A phenylalanine on a loop of the target, flanked by an isoleucine and a proline, offered a greasy ridge for a binder to grip. The target was a MAM domain-containing protein from a Calditrichota bacterium, possibly a single domain of it, and the binder was a two-helix minibinder of 65 residues.

Target sequence: MLFNSFESARDTTNWYWTGTHSFSSDVPPGGGGQALEVSGGNIFPIGTFITQPLRYGGYFTLQCWGKIRGNGGYVELATISDHEVSDAIQAEIIEPQWQFVRASDTLYCPPNKSLMLTLQAGMVRDGQILVDLIEIKKIASAGNPPPERRRLSKK

Starting binder: MKKEYEELAELLSEIAYRILEEIEKKSGSSDKRKRFRKKRRFLRRIRFKYFKFYRGLLKEIFSKR

This is the structural model for those sequences.
Amino acid sequence: MLFNSFESARDTTNWYWTGTHSFSSDVPPGGGGQALEVSGGNIFPIGTFITQPLRYGGYFTLQCWGKIRGNGGYVELATISDHEVSDAIQAEIIEPQWQFVRASDTLYCPPNKSLMLTLQAGMVRDGQILVDLIEIKKIASAGNPPPERRRLSKK
Amino acid sequence: MKKEYEELAELLSEIAYRILEEIEKKSGSSDKRKRFRKKRRFLRRIRFKYFKFYRGLLKEIFSKR
Repeated sequence: MLFNSFESARDTTNWYWTGTHSFSSDVPPGGGGQALEVSGGNIFPIGTFITQPLRYGGYFTLQCWGKIRGNGGYVELATISDHEVSDAIQAEIIEPQWQFVRASDTLYCPPNKSLMLTLQAGMVRDGQILVDLIEIKKIASAGNPPPERRRLSKK
Repeated sequence: MKKEYEELAELLSEIAYRILEEIEKKSGSSDKRKRFRKKRRFLRRIRFKYFKFYRGLLKEIFSKR
């Protein structure tokens, strides 16, 4: 399980940043003293965190709290290797009030691939979002997929 | 080298922005979430296509730490 409450400057030092990031005292319920605010960016993510290769892989979920102050965005969790992204899931951040958001799908990460967590705002311009309490949970081993891998759609 | 990557990122961003404006104009839906998802799918496709370039940028920056 990976969890980031953004309560320390160290929580962002292992990230790659191409846009603006700062701490804000505007927090969701249970968010502690500060949340992460990101803005700017380009076609690539504003912030990026990449794990070491996961020896055993697994199935992962993604959730966080988010709100917009500008154009919306998302938090994305992807499975990567040196050459490609094999799959990704997203938690959408499109509401002006703090909302708890969860990716609708589960992400499969094969053995020896990495997870890449990214922050995207504004679709390439005028993006500004706040995020807090980002959580990545391993819910199953690579050889034992979760039983609820069904597409849920609402008509 | 870093400047070269940044210049490519800016160029791709300008192109993507123009396409995203066209997607928004041609959308037949007033549903905010549907319009957002359509734009997100387009961006995901571009980012996956240029992932090797992006990965190289990150490796170059981290290797100088």

All structures were modeled, and every effect on binding is a computed estimate that no experiment has checked.

At the start, both binder helices met that phenylalanine, target F44. The second also ran from the acidic target residues E92 and E95, past Y74 and M123, to a largely nonpolar patch around I80, V85 and Y16. Mutations below are all in the binder, and each mutant was built on and compared with the current lead, initially the starting design.

I61M changed a residue near the end of helix 2 that rested against target Y16. The predicted effect was positive, and the mutant became the current lead. M61 had no steady contact, while binder R47 traded its salt bridge with target E76 for hydrogen bonds to target Q120 and the I43 backbone. The benefit may have been indirect, since the methionine's own contacts did not explain it.

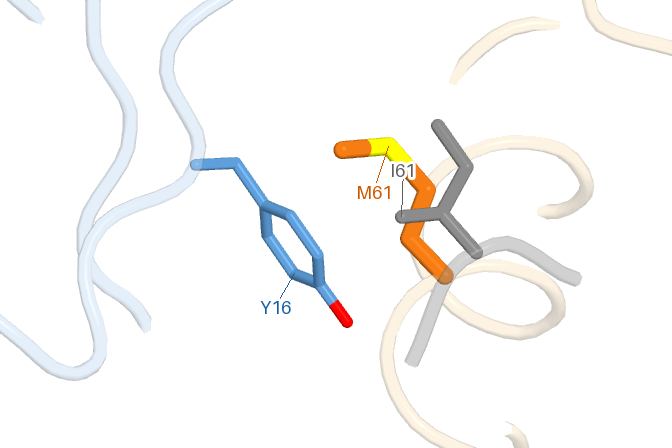
Close-up of I61M near target Y16, with the old side chain gray, the new one orange and target residues blue. Each close-up shows one of several predicted models, with close polar atoms joined by dashes; only those that persist from model to model count as bonds in the text.

Y5G removed an aromatic side chain from early in helix 1, where it had no steady contact with the target. By the model, this mutant was less likely to bind. G5 made no contact either. Binder S13 and A16 settled against target I43, but binder R47 lost its hydrogen bond to that residue's backbone. Glycine's flexibility may have loosened the helix.

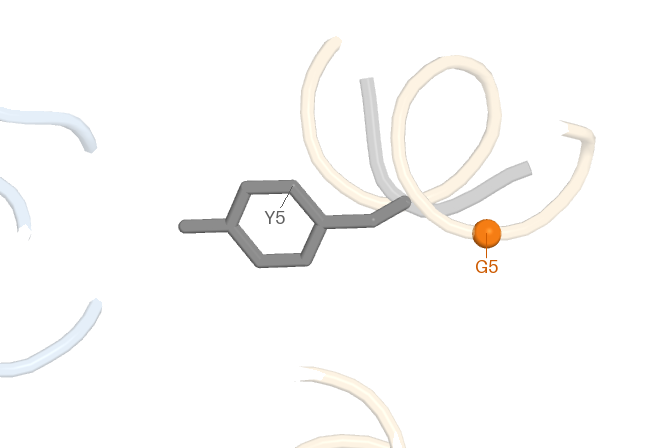
Close-up of Y5G, with the old binder laid onto the new pose and no target residue near enough to draw.

E14Q/R55M replaced two charged residues, which formed salt bridges with target R125 and D82, respectively. The pair had a negative predicted effect. Q14 made no lasting contact, M55 lay against target I50, and binder R47 lost its hydrogen bonds to target I43 and Q120. The new nonpolar contact may not have made up for the lost polar ones, though neither mutation could be blamed alone.

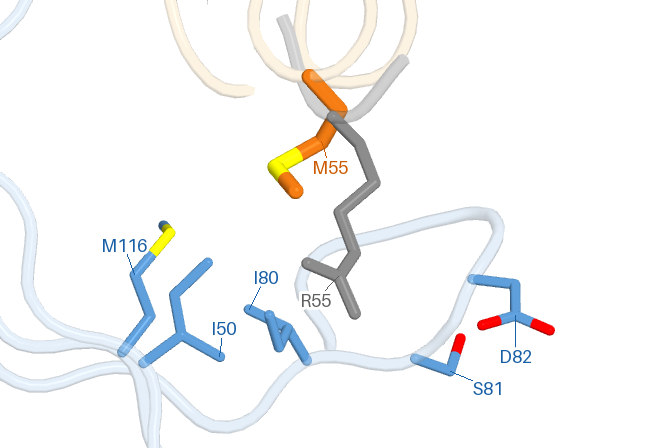
Close-up of R55M with target I50, I80, S81, D82 and M116.

Y5F/R65K took the hydroxyl off Y5, which lacked a steady partner, and shortened the terminal residue, which grazed target N14. Binding became less likely in the model. Yet F5 reached target F44, and K65 hydrogen-bonded to the target T13 backbone. Binder R47 lost its hydrogen bond to target Q120, but the contacts gave no clear explanation.

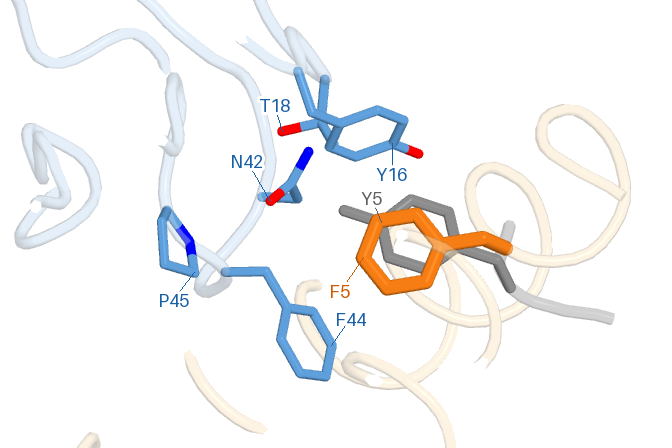
Close-up of Y5F with target Y16, T18, N42, F44 and P45.

R40K/R55F altered two arginines on helix 2. R40 lay against target Y74 and Q90 and paired with E92, while R55 paired with target D82. The predicted effect was negative. K40 kept the salt bridge and hydrogen-bonded to target Q90, and F55 met target I80 and H83. However, binder R33 lost its bridge to target E95, and binder R47 its bonds to target I43 and Q120. Those wider losses may have outweighed the local gains.

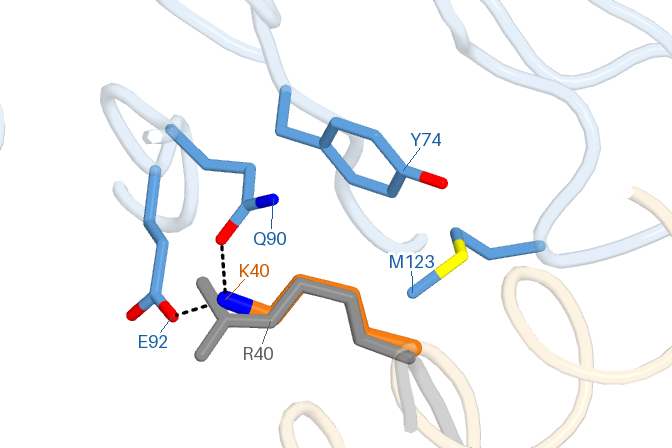
Close-up of R40K with target Y74, Q90, E92 and M123.

L12I/S13E changed neighbors on helix 1. L12 touched target I43, and S13 sat against target N42 while hydrogen-bonding to the I43 backbone. This mutant was far less likely to bind, by the model. It could not be placed reliably, so its contacts were unknown. A long, charged glutamate may have fitted poorly where serine had approached the backbone, and isoleucine is also less suited to helices than leucine.

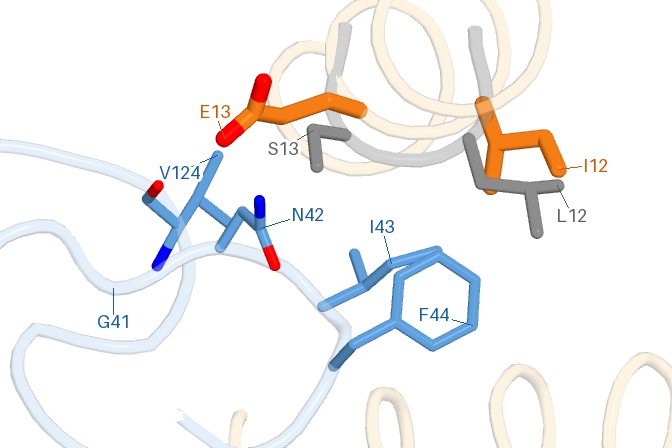
Close-up of L12I/S13E with target G41, N42, I43, F44 and V124.

F51L/M61L put leucine at two positions. F51 nestled among target I80, H83, E84, V85 and M116, whereas M61 had no steady partner. The predicted effect was negative, and no dependable binding arrangement emerged. Leucine may have underfilled the space held by the phenylalanine ring, although a contribution from position 61 remained possible.

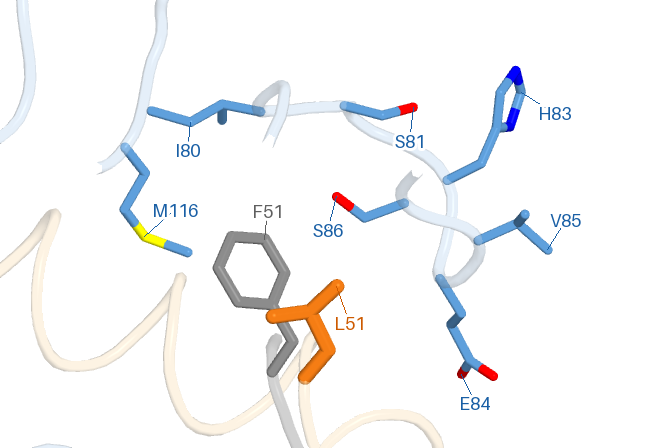
Close-up of F51L with target I80, S81, H83, E84, V85, S86 and M116.

R37H/K59F replaced R37, which formed a salt bridge with target E92, and K59, which only brushed target D82. The model made binding much less likely and left the binder's position uncertain. Histidine is shorter than arginine and mostly neutral, so it probably could not sustain the bridge. Both mutations also removed positive charge near target acids.

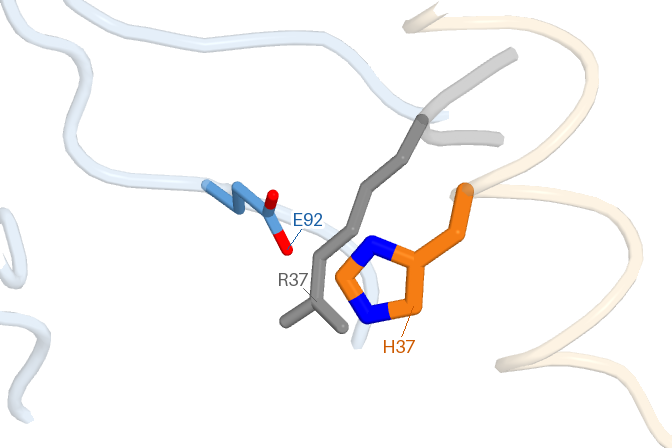
Close-up of R37H with target E92.

Y17Q/Y54W changed a tyrosine on each helix. Y17 leaned on target R125, and Y54 covered target F44 and P45 and hydrogen-bonded to T48. The predicted effect was roughly neutral, and the current lead stayed. Q17 only skimmed target V124 and R125, but binder E10 gained a salt bridge with R125. W54 kept target F44 and P45 and lay against T48 and M116, without the hydrogen bond. Gains and losses may have canceled.

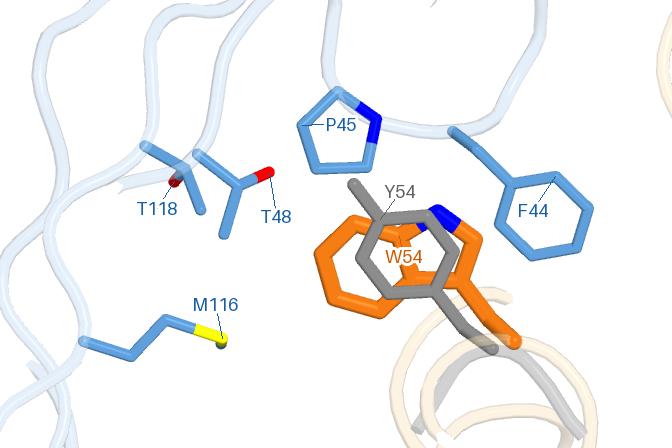
Close-up of Y54W with target F44, P45, T48, M116 and T118.

L8F/K39M enlarged L8, which had no steady target contact, and neutralized K39, at the fringe of target M123 and V124. The predicted effect was strongly negative, with no trustworthy model of the complex. The sparse original contacts did not account for so large a change, though disturbed packing between the binder's helices was conceivable.

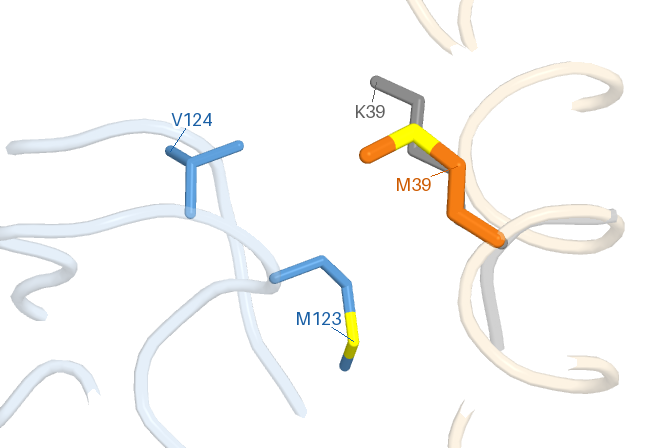
Close-up of K39M with target M123 and V124.

R47Y/R55F exchanged two arginines for aromatic residues. R47 hydrogen-bonded to target Y74, Q120 and the I43 backbone, and R55 paired with target D82. The mutant was more likely to bind, by the model, and both mutations entered the current lead. Y47 lay on target F44 and P45, and F55 on target I80. Binder R44 reached target Y74, and binder R33 switched from target E95 to E92. The rings plausibly suited these nonpolar surfaces. Since R55F had also appeared in a losing pair, its value on its own stayed unknown.

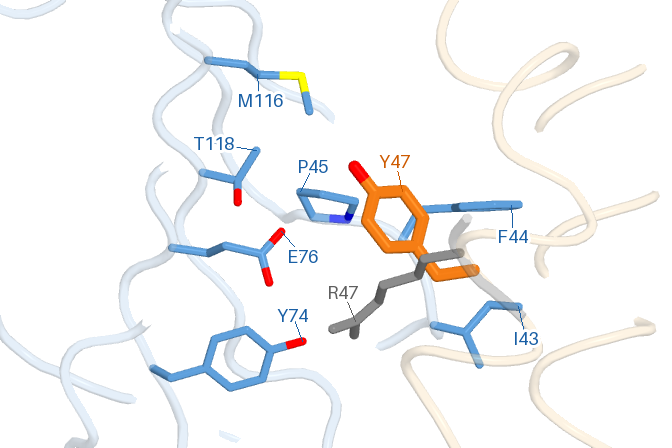
Close-up of R47Y with target I43, F44, P45, Y74, E76, M116 and T118.

Y5I/K39R changed Y5, which by now rested on target T18 and F44, and K39, which grazed target M123. The predicted effect was negative. I5 kept only a faint touch on target T18, while R39 hydrogen-bonded to the target M123 backbone. Binder R18 came close to the like-charged target R125, and binder Y54 lost its hydrogen bond to target T48. Repulsion and reduced cover of target F44 may both have mattered.

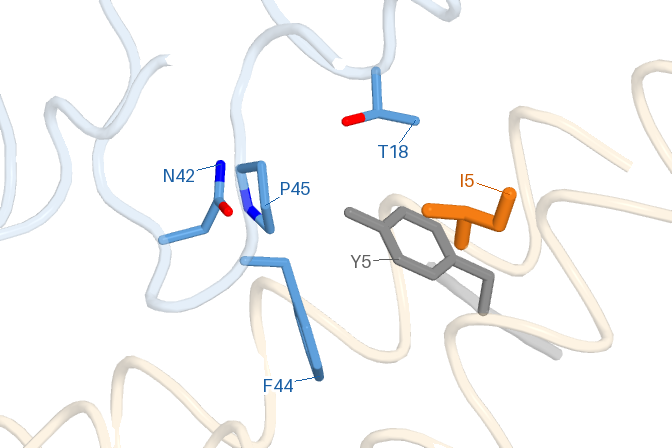
Close-up of Y5I with target T18, N42, F44 and P45.

Y54H/F55Y altered adjacent rings: Y54, on target F44 and P45 with its hydrogen bond to T48, and F55, on target I80. By the model, binding was far less likely. H54 still touched target F44 and P45 but lost the hydrogen bond, Y55 met target I80 and H83, and binder R44 left target Y74. W54 had also lacked that bond without an overall penalty, so the smaller, more polar histidine ring was a likelier cause, perhaps along with the added hydroxyl at 55.

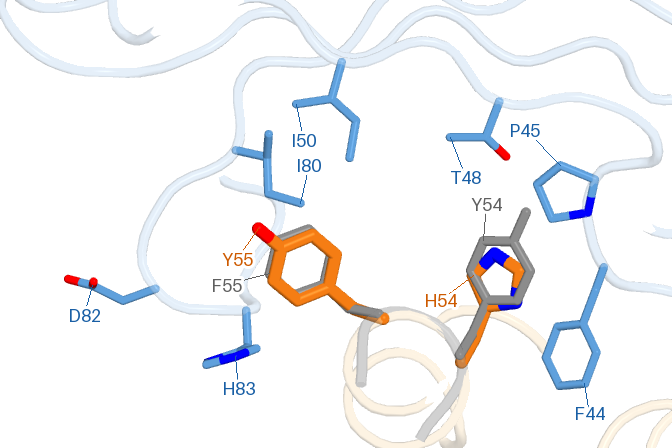
Close-up of Y54H/F55Y with target F44, P45, T48, I50, I80, D82 and H83.

Y5W/A9R enlarged two helix 1 residues that touched target F44, with Y5 also reaching target T18. Their predicted effect was negative. W5 retained target F44, but R9 made only glancing contact with target T18, N42 and F44. Binder S13 and Y17 lost hydrogen bonds to the backbone of target I43 and G122, respectively. The extra bulk may have nudged the helix away from these loops.

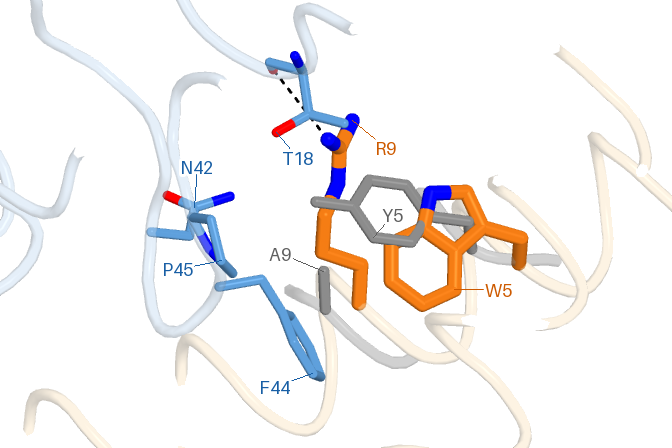
Close-up of Y5W/A9R with target T18, N42, F44 and P45.

Y17L/F36R removed a ring from each helix. Y17 contacted target V124 and R125 and hydrogen-bonded to the G122 backbone, while F36 spanned target G72, G73, Y74, E92, I94 and M123. The predicted effect was large and negative. The binder shifted, L17 had no steady contact, and R36 scarcely reached target E92. Because Y17Q had been tolerated in an earlier pair, suspicion fell mainly on F36R, which put a charge where a flat ring had lain over glycines and nonpolar side chains.

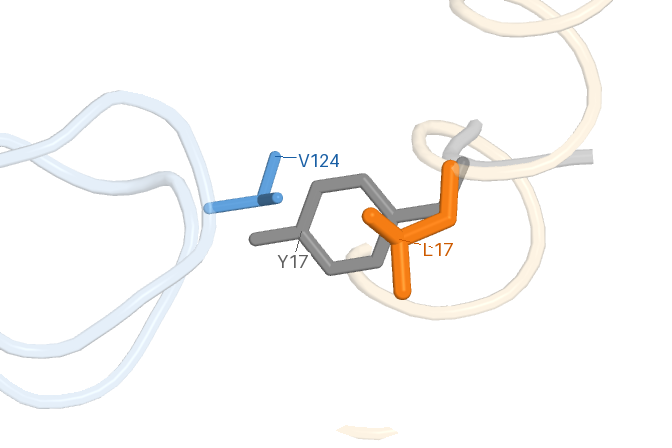
Close-up of Y17L with target V124, the old binder laid onto the new pose.

L43Q/I46V changed binder L43, which touched target M123, and binder I46, which touched target I43. The model rated this mutant more likely to bind, and it became the current lead. Q43 fitted among target I43, Y74, G122 and M123, hydrogen-bonding to Y74, Q120 and the I43 backbone, while V46 kept the contact with target I43. Binder K39 also gained a hydrogen bond to target N71. The glutamine amide plausibly satisfied the polar groups once served by binder R47, although the two mutations were not tested apart.

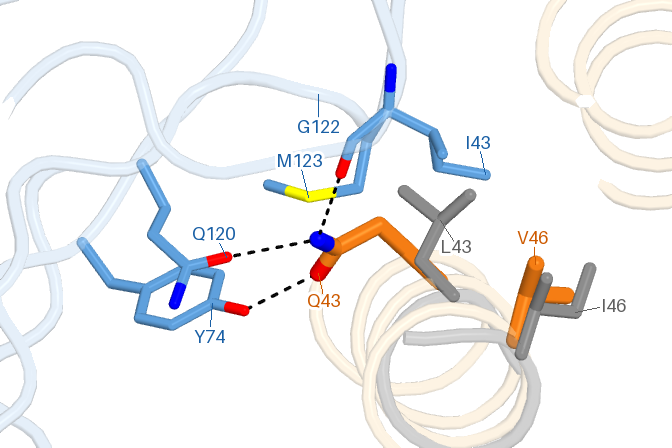
Close-up of L43Q/I46V with target I43, Y74, Q120, G122 and M123.

The best design overall carried L43Q/I46V/R47Y/R55F/I61M. By the model it was far more likely to bind than the starting design, and its interface was predicted with confidence.

Final binder: MKKEYEELAELLSEIAYRILEEIEKKSGSSDKRKRFRKKRRFQRRVYFKYFKFYFGLLKEMFSKR

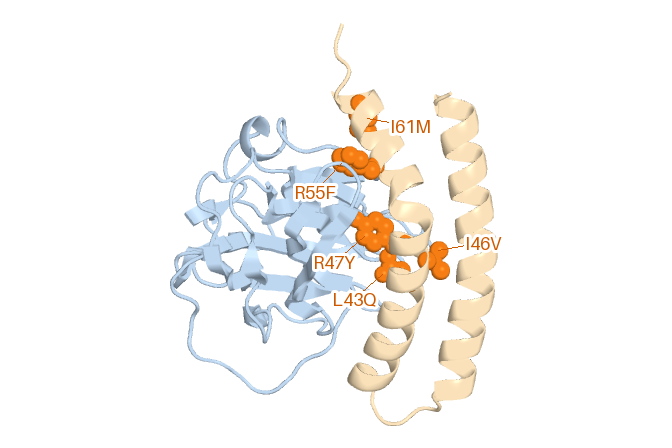
The whole final complex, with the target pale blue, the binder pale orange and side chains that differ from the start as orange spheres.

The predictions favored aromatic cover for the target's nonpolar surfaces: binder Y47 and a large ring at 54 on target F44 and P45, binder F51 and F55 around target I80, and binder F36 across target G72, Y74, I94 and M123. Between these, they favored a glutamine at binder 43 to hydrogen-bond with target Y74, Q120 and the I43 backbone, with valine nearby at 46. Methionine was preferred to isoleucine at binder 61, near target Y16.

On helix 1, the favored designs kept Y5 and the small A9 and S13 beside the target loop from N42 to F44, with binder E14 and Y17 facing target R125. Binder arginines at 33, 37 and 40 complemented target E92. Most mutations came in pairs, so the warnings were tentative, but the predictions argued against bulk or charge at binder 9 and 13, smaller side chains at 51 and 54, a charge in place of the ring at 36, and loss of the positive charge at 37.